# Fitting an antibody to a helical face of PilT

This site on the twitching motility protein PilT, from Eubacteriales, poses a problem of mixed chemistry. A helix lined with polar and charged side chains runs between a hydrophobic patch and a loop bearing tyrosine and histidine. An antibody has to cover the greasy surface while finding partners for the polar groups it takes away from water.

Target sequence: MAVIGRSESSQTDGFYYIKRRLCRKNTEDFTMIKLIAGKKGTGKTKLLINAIHEAEQASNGNVVAIQIGSSLNIDIYHKVRLVNIEDYNIDNYDAMYGFIAGMLASDYDCTDIFVDGILKICGRDMEKVGAMFDKVAAVSGENTHVTFTISAEVADLTENIKKYLK

Starting antibody Fv: VH: EVQLVQSGAEVKKPGESLKISCKGSGYDFLFYLIGWVRQMPGKGLEWMGIILPFLDTTRYSPSFQGQVTISADKSITTAYLQWSSLKASDTAMYYCARNNYDGGQYFGHWGQGTLVTVSS VL: DIVMTQTPLSSPVTLGQPASISCRSSQSLLYSNGRYALYWLQQRPGQPPRLLIYEASNRASGVPDRFSGSGAGTDFTLKISRVEAEDVGVYYCMQDLDGPVTFGGGTKVEIK

Backbone model:
């Protein structure tokens, strides 16, 4: 089902307010959440690097990339804020949600957040992954895209995750 | 081997619509940027925009924003460039090109080109 | 938009002699990671463009070593050490640092 309201850039009018809703509907849950899924070795990091670079070029605001380890270090260019999540001791889904929500609350100019390796950061509990995605979707608004990579086969994902696949 | 094969030459009249294609093979189509470049007769190169097919994200040159639509069909590994209403000034050679995976838009692989002629 | 200015517009050369093409950008093309967002393309007559040099100085796969790129900041040079008949064509510099991708106006290399 197509996402209603996928339209022009969120910045085209210059003056508008972001309406946030705590709403769990089949069609609204995936407006601003994007998901890249696939087993190790399928090129997800390469795809993510292309996506981050394009977001940086398209953005009139801030682009953030969150990683564990150093997989993005060499390929992330100027303007993108690279966050090494280990520096903040975040290793579970509630903490990751709070971190993302805090970034959104403190920076209305944040247009894109990318998270590489959510299962490696937070663990492989698929029901908790999906629940965290739902909470992030509720607070991301129409102006911030949040993209996750998941190192898992699509067949191994729960339905509350699969709804974010494009 | 990486290949980008474009649709054939087109002869059109002003006001007509057109959709030209670029089929990628020999690589994982979804993971790379496909860019479109215009070359007017006797002129240089102009970047029109790009698409990242997996995420269906596009970015346009300001000169072409609203003038064309870039899209992709993931199921047949094909990118498209589309006009809703052609003008005589759209007469040009159009190339698709694929980037390398390092996030740059320097195009290491090019299609053969599609000549579009728009005349009354 | 970053403006890319190439000189000369035309470069007639004798077979076996060197050619040198200059490209100047309206702002520095240095990425924060120390790499340059400057590239050289070759377009032979009747053919699509071909990548020659990436990141200012690296030859693309299959490009002969008579082609070399150099430069820094806003000033870049493509050199052909010994021009061959197959080198006839138009050469473009290109940047992908910021904003739309932009190209230089092109330099036509011809054999005189």
């Amino acid at each position: 089902m197509a996402v209603i309201g996928r339209s022009e850039s969120s910045q085209t009018d210059g003056f508008y307010y972001i309406k946030r809703r705590l709403c769990r509907k089949n069609t609204e849950d995936f407006t601003m959440i994007k998901l890249i899924a696939g087993k190790k070795g399928t090129g997800k990091t390469k795809l993510l690097i292309n996506a981050i670079h394009e977001a940086e070029q398209a953005s009139n605001g801030n682009v953030v990339a969150i990683q564990i380890g150093s997989s993005l270090n060499i390929d992330i260019y100027h303007k993108v804020r690279l966050v090494n999540i280990e520096d903040y001791n975040i290793d579970n889904y509630d903490a990751m949600y709070g971190f993302i929500a805090g970034m959104l609350a403190s920076d209305y100019d944040c247009t894109d957040i990318f998270v590489d390796g959510i299962l490696k950061i937070c663990g492989r509990d698929m029901e908790k992954v999906g629940a965290m995605f739902d909470k992030v979707a509720a607070v991301s608004g129409e102006n911030t895209h949040v993209t996750f990579t998941i190192s898992a086969e699509v067949a191994d994902l729960t339905e509350n995750i699969k709804k974010y696949l494009k | 081997e990486v290949q980008l094969v474009q649709s054939g030459a087109e002869v059109k009249k002003p006001g007509e619509s057109l959709k030209i294609s670029c089929k990628g093979s020999g690589y994982d189509f979804l993971f790379y940027l496909i860019g479109w470049v215009r070359q007017m007769p006797g002129k240089g190169l102009e970047w029109m925009g790009i698409i990242l097919p997996f995420l269906d994200t596009t970015r346009y040159s300001p000169s072409f924003q609203g003038q064309v639509t870039i899209s992709a069909d993931k199921s047949i590994t094909t990118a498209y460039l589309q006009w809703s209403s052609l003008k005589a000034s759209d007469t040009a050679m159009y190339y698709c090109a694929r980037n390398n995976y390092d996030g740059g838009q320097y195009f290491g692989h090019w299609g053969q080109g599609t000549l579009v002629t728009v005349s009354s | 938009d970053i403006v890319m200015t190439q000189t000369p517009l035309s470069s007639p050369v004798t077979l076996g002699q060197p050619a040198s093409i200059s490209c100047r950008s309206s702002q520095s093309l240095l990425y924060s990671n120390g790499r340059y967002a400057l590239y050289w393309l070759q377009q032979r007559p009747g053919q699509p463009p071909r990548l020659l040099i990436y990141e200012a100085s690296n030859r693309a796969s299959g490009v002969p070593d008579r082609f070399s790129g150099s430069g820094a900041g806003t000033d870049f040079t493509l050199k052909i050490s010994r021009v061959e008949a197959e080198d006839v064509g138009v050469y473009y510099c290109m940047q992908d640092l910021d904003g739309p991708v932009t190209f230089g106006g092109g330099t036509k290399v011809e054999i005189k």

All structures and outcomes here are computed predictions, not laboratory measurements. Antibody residues carry VH or VL, and residues without a chain label belong to PilT. Numbering is sequential along each chain. Each mutant is compared with the parent sequence, the best design so far.

## CDR-L3 and CDR-H2 around the helix

Problem: VL D98, in CDR-L3, forms a salt bridge with K79. Would VL D98N be considered an affinity-maturing change?

Solution: No, predicted affinity stays flat. The asparagine only grazes Q57, and VL G99 loses its backbone hydrogen bond to Q57. The salt bridge appears dispensable, perhaps because water satisfies those charges nearly as well.

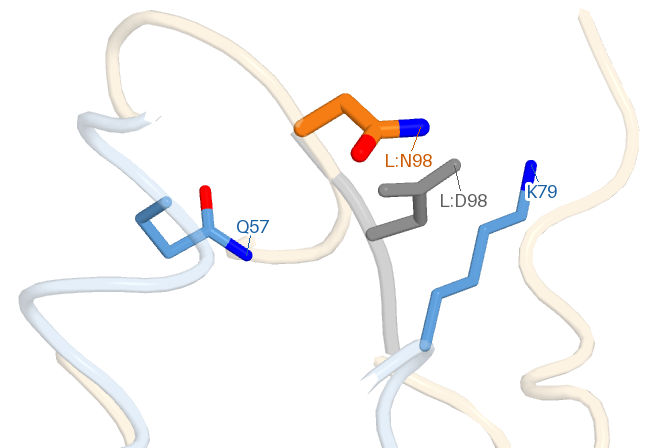
VL D98N with Q57 and K79, showing the old side chain in gray, the new in orange and target residues in blue. Here and below, any dashes link polar atoms that lie close in one sampled model; some don't hold up in repeat predictions, and the text doesn't count them.

Problem: VH L55, in CDR-H2, rests against K34. Does VH L55V make this binder stickier?

Solution: No, it is predicted to be far less sticky. No reliable pose emerges, but the shorter valine may fail to reach the lysine's hydrocarbon stem.

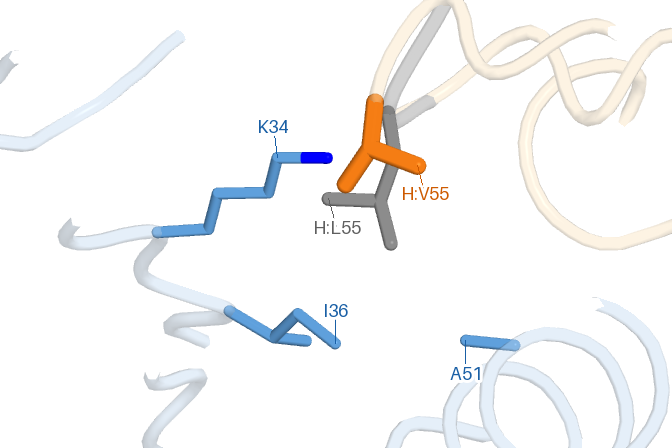
VH L55V laid onto the parent's pose, with K34, I36 and A51.

Problem: VH I50, also in CDR-H2, lies against E54. Does VH I50Y hurt binding?

Solution: Yes, it badly hurts predicted binding. The antibody's placement becomes uncertain, possibly because tyrosine is too bulky here.

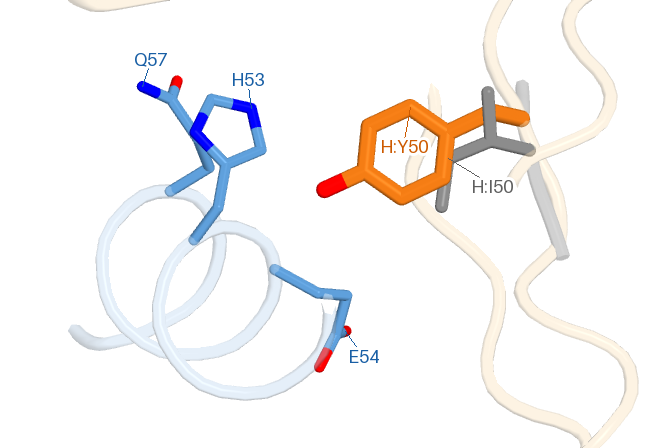
VH I50Y with H53, E54 and Q57.

Problem: VH F54 covers the hydrophobic I36 and L47, while VH G104 in CDR-H3 brushes H53. Is VH F54V + VH G104S an upgrade over the parent sequence?

Solution: No, it is a large predicted downgrade, with no dependable pose. Valine may leave the patch uncovered, although the serine could also be responsible.

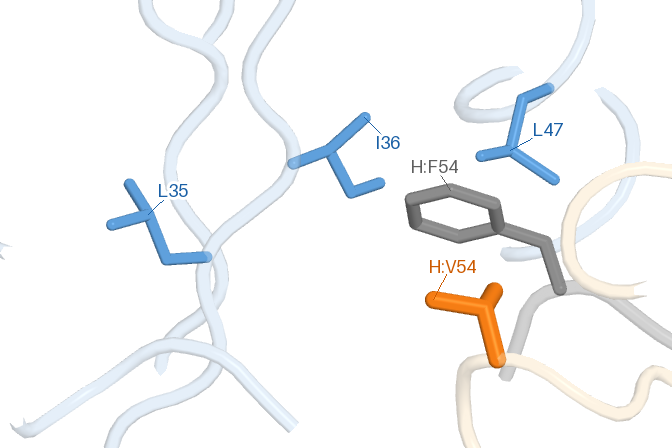
VH F54V with L35, I36 and L47.

Problem: VH F54 sits on I36 and L47, and VL N33 in CDR-L1 skims I74 and Y77. What is the expected affinity change for VH F54W + VL N33L?

Solution: A large decrease is expected, and the binding geometry is unresolved. Tryptophan might crowd the patch, but its effect cannot be separated from the leucine's.

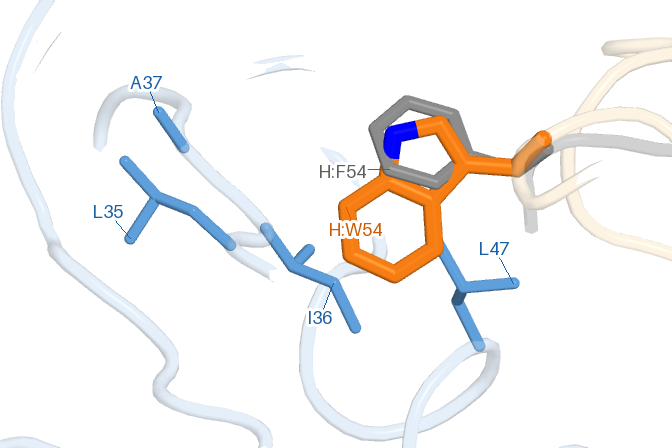
VH F54W laid onto the parent's pose, with L35, I36, A37 and L47.

Problem: The backbone of VL G99 hydrogen-bonds to Q57. Does VL G99H reduce binding?

Solution: Yes, it sharply reduces modelled binding and leaves no trustworthy pose. VL D98N loses the same bond harmlessly, so the likelier cause is that this loop needs glycine's small size or flexibility.

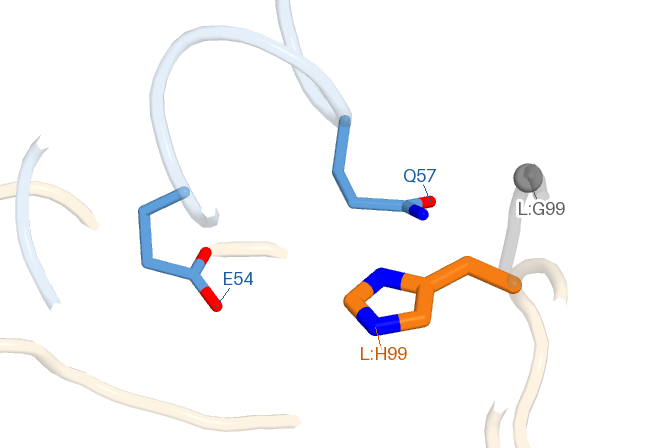
VL G99H with E54 and Q57.

## CDR-L1 and the polar rim

Problem: VL S32 touches H78 and hydrogen-bonds to its backbone. Would VL S32R mature affinity?

Solution: No, computed affinity stays about level. Arginine still touches H78 but bonds to the backbone of I76 and Y77. VL R35 also gains a salt bridge with D75 and a hydrogen bond to the I74 backbone. The cost of shedding water may cancel these gains.

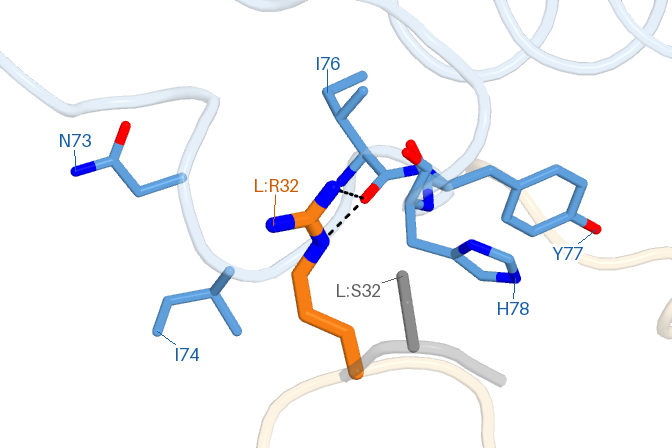
VL S32R with N73, I74, I76, Y77 and H78.

Problem: VH F54 covers I36 and L47, while VH R59 forms a salt bridge with E54 and lies along Q57 and A58. Does VH F54Q + VH R59N make the binder stickier?

Solution: No, it is modelled as much less sticky and cannot be placed reliably. Putting a polar group on the greasy patch and removing the charge facing E54 are both plausible causes.

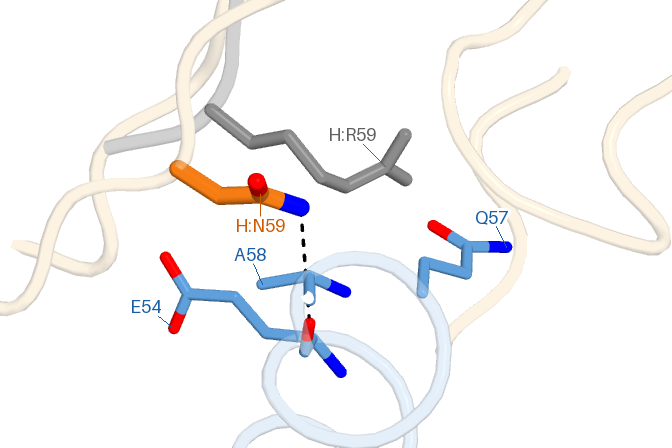
VH R59N with E54, Q57 and A58.

Problem: VL Y31 leans on Y77. Does VL Y31D hurt binding?

Solution: Yes, it hurts predicted binding. The pose is uncertain, but a small, charged aspartate is probably a poor substitute for ring-to-ring contact.

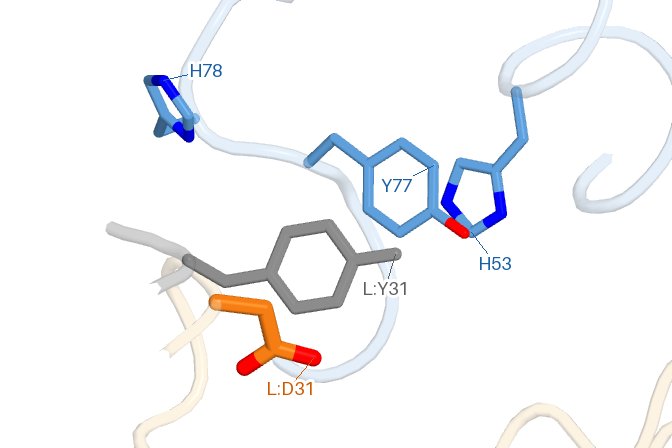
VL Y31D with H53, Y77 and H78.

## The helix face around L47 and N50

Problem: VH L52, in CDR-H2, nestles against L47, N50 and A51. Is VH L52I an upgrade?

Solution: No, it is a predicted downgrade, without a convincing pose. Isoleucine matches leucine in size, which suggests that branching next to the backbone fits poorly here.

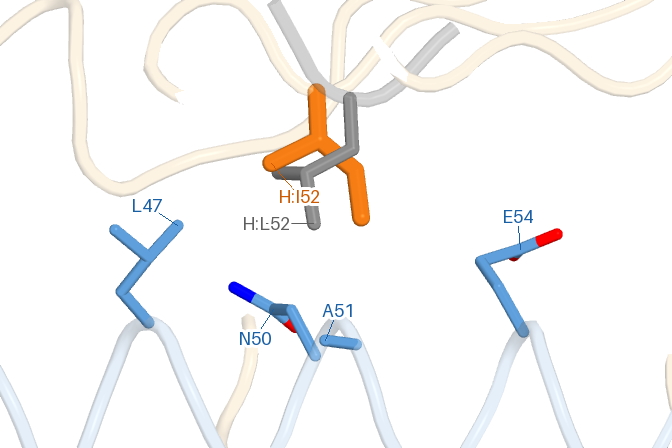
VH L52I with L47, N50, A51 and E54.

Problem: VH L52 contacts L47, N50 and A51, while VL D96 in CDR-L3 scarcely reaches Q57. What is the expected affinity change for VH L52F + VL D96R?

Solution: An increase is expected, and both replacements enter the parent sequence. The phenylalanine keeps leucine's contacts and adds E54, while the arginine hydrogen-bonds to Y77. The pose shifts: VH Y101 moves from K46 to N50 and H53, VH I50 leaves E54, and VH N99 loses its bond to N50. A flat ring may cover the helix better, but neither replacement can be credited alone.

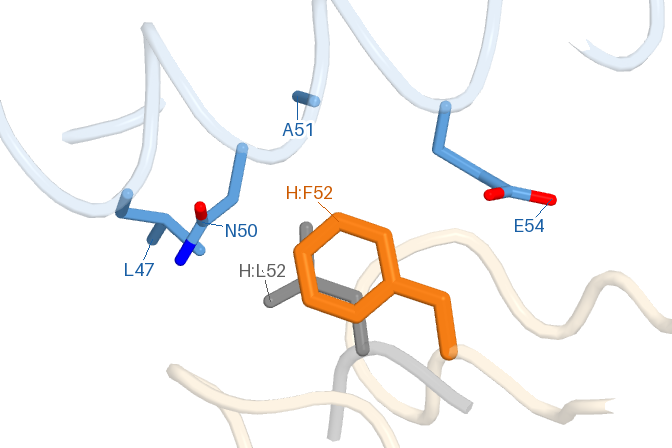
VH L52F with L47, N50, A51 and E54.

Problem: VH F31, in CDR-H1, now touches G43 and L47 and makes a backbone hydrogen bond to N50. Does VH F31I reduce binding?

Solution: No, it increases predicted binding and joins the parent sequence. Isoleucine keeps those contacts and adds K46. Hydrogen bonds appear from VH Y101 to D75, VH Y106 to H53 and the VL R96 backbone to Q57, while VH Y101 leaves N50 and VH D102 leaves K46. The smaller side chain may let neighbouring loops settle more snugly.

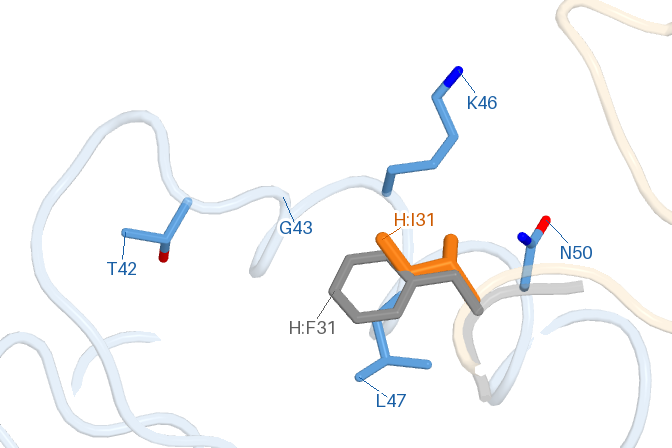
VH F31I with T42, G43, K46, L47 and N50.

## The I36 patch, CDR-H3 and the Y77 loop

Problem: VH F54 still covers I36 and L47, and VL Y31 meets Y77. Would VH F54M + VL Y31F be considered affinity-maturing?

Solution: No, it severely erodes predicted affinity. In a shifted pose, the methionine moves to K34 and T147, and VH F52 loses L47. VL F31 keeps Y77 and adds H78, so the methionine is the likelier culprit, though it is not tested alone.

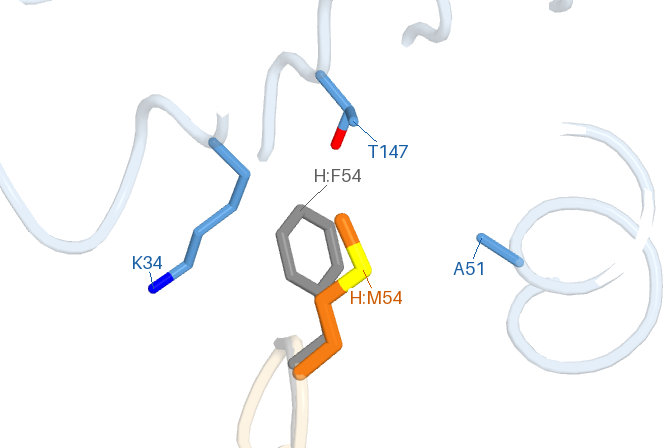
VH F54M with K34, A51 and T147, the parent laid onto the new pose.

Problem: VL Y31 rests its ring against Y77. Does VL Y31S make the binder stickier?

Solution: No, it is predicted to be less sticky. Serine still touches Y77, but the antibody shifts, and VH Y101 trades I49 and D75 for N50. As with aspartate, losing the ring may remove a brace for the interface.

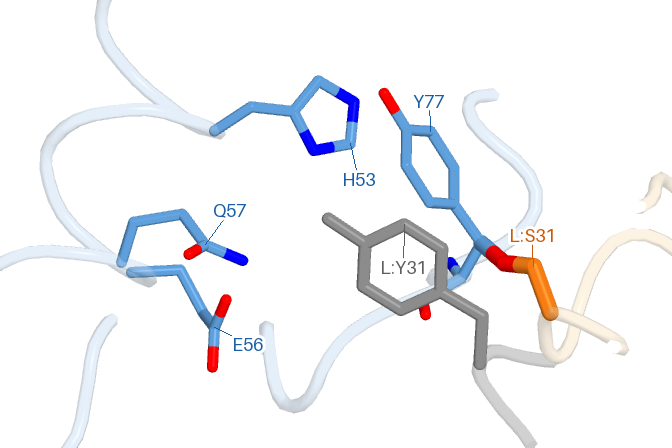
VL Y31S with H53, E56, Q57 and Y77.

Problem: VH N100, in CDR-H3, contacts N50, and VL S32 contacts H78. Does VH N100W + VL S32G hurt binding?

Solution: Yes, modelled binding suffers greatly. Tryptophan reaches K46 and hydrogen-bonds to N50, but glycine makes no lasting contact. VH Y101 and VL E55 let go of Y77, and VL R96 loses its bond to Q57. These losses seem to outweigh the gains, and either replacement could cause them.

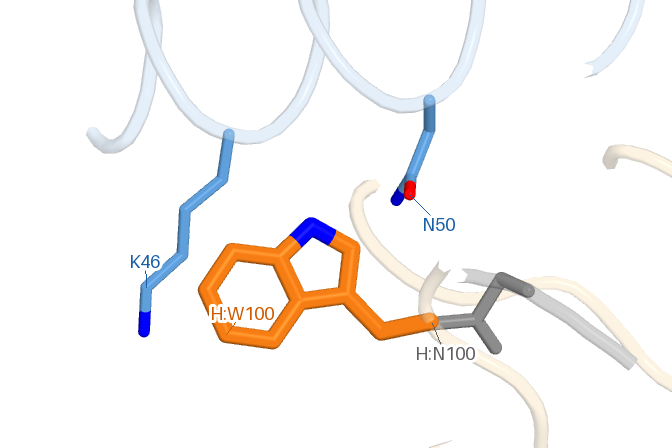
VH N100W with K46 and N50.

Problem: VH F54 spans I36 and L47. Is VH F54L alone an upgrade?

Solution: No, it is a large predicted downgrade. Leucine merely grazes K34 and A51, and as the pose shifts, VH F52 loses L47 and VH I31 loses K46. Hydrophobicity alone seems insufficient, with phenylalanine's shape and reach probably holding the loop in place.

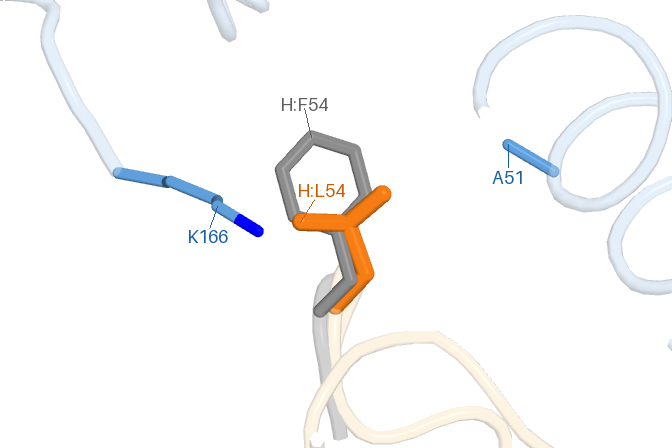
VH F54L with A51 and K166, the parent laid onto the new pose.

## The whole interface

The best design is VH F31I + VH L52F + VL D96R. It has a confidently modelled interface and is predicted to bind far better than the start.

Final sequence: VH: EVQLVQSGAEVKKPGESLKISCKGSGYDFLIYLIGWVRQMPGKGLEWMGIIFPFLDTTRYSPSFQGQVTISADKSITTAYLQWSSLKASDTAMYYCARNNYDGGQYFGHWGQGTLVTVSS VL: DIVMTQTPLSSPVTLGQPASISCRSSQSLLYSNGRYALYWLQQRPGQPPRLLIYEASNRASGVPDRFSGSGAGTDFTLKISRVEAEDVGVYYCMQRLDGPVTFGGGTKVEIK

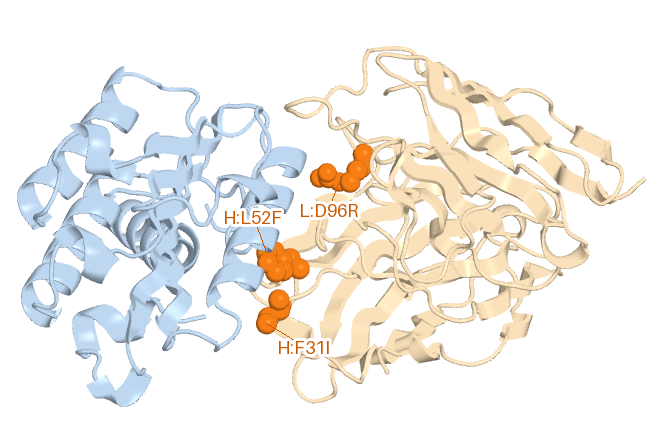
The final complex, with PilT in pale blue, the antibody in pale orange and changed side chains as orange spheres.

The predictions favor a hydrophobic cluster around L47: isoleucine at VH 31, phenylalanine at VH 54, and phenylalanine at VH 52, whose benefit is seen only alongside arginine at VL 96. Nearby, they favor leucine at VH 55 against K34. Around Y77, they favor a ring at VL 31 and poses that keep VH Y101 against D75 and Y77. Polar contacts complete the modelled fit, with VH R59 pairing with E54 and the CDR-L3 backbone bonding to Q57.

The predictions argue against bulky replacements at VH 50 or VL 99, branching next to the backbone at VH 52 or VH 55, and small polar residues at VL 31. Every mutant that replaces VH F54 fares far worse, though only leucine is tested alone. At the rim, VL S32R and VL D98N add or remove salt bridges with little predicted effect, suggesting that this site rewards close fit more than extra charge pairs.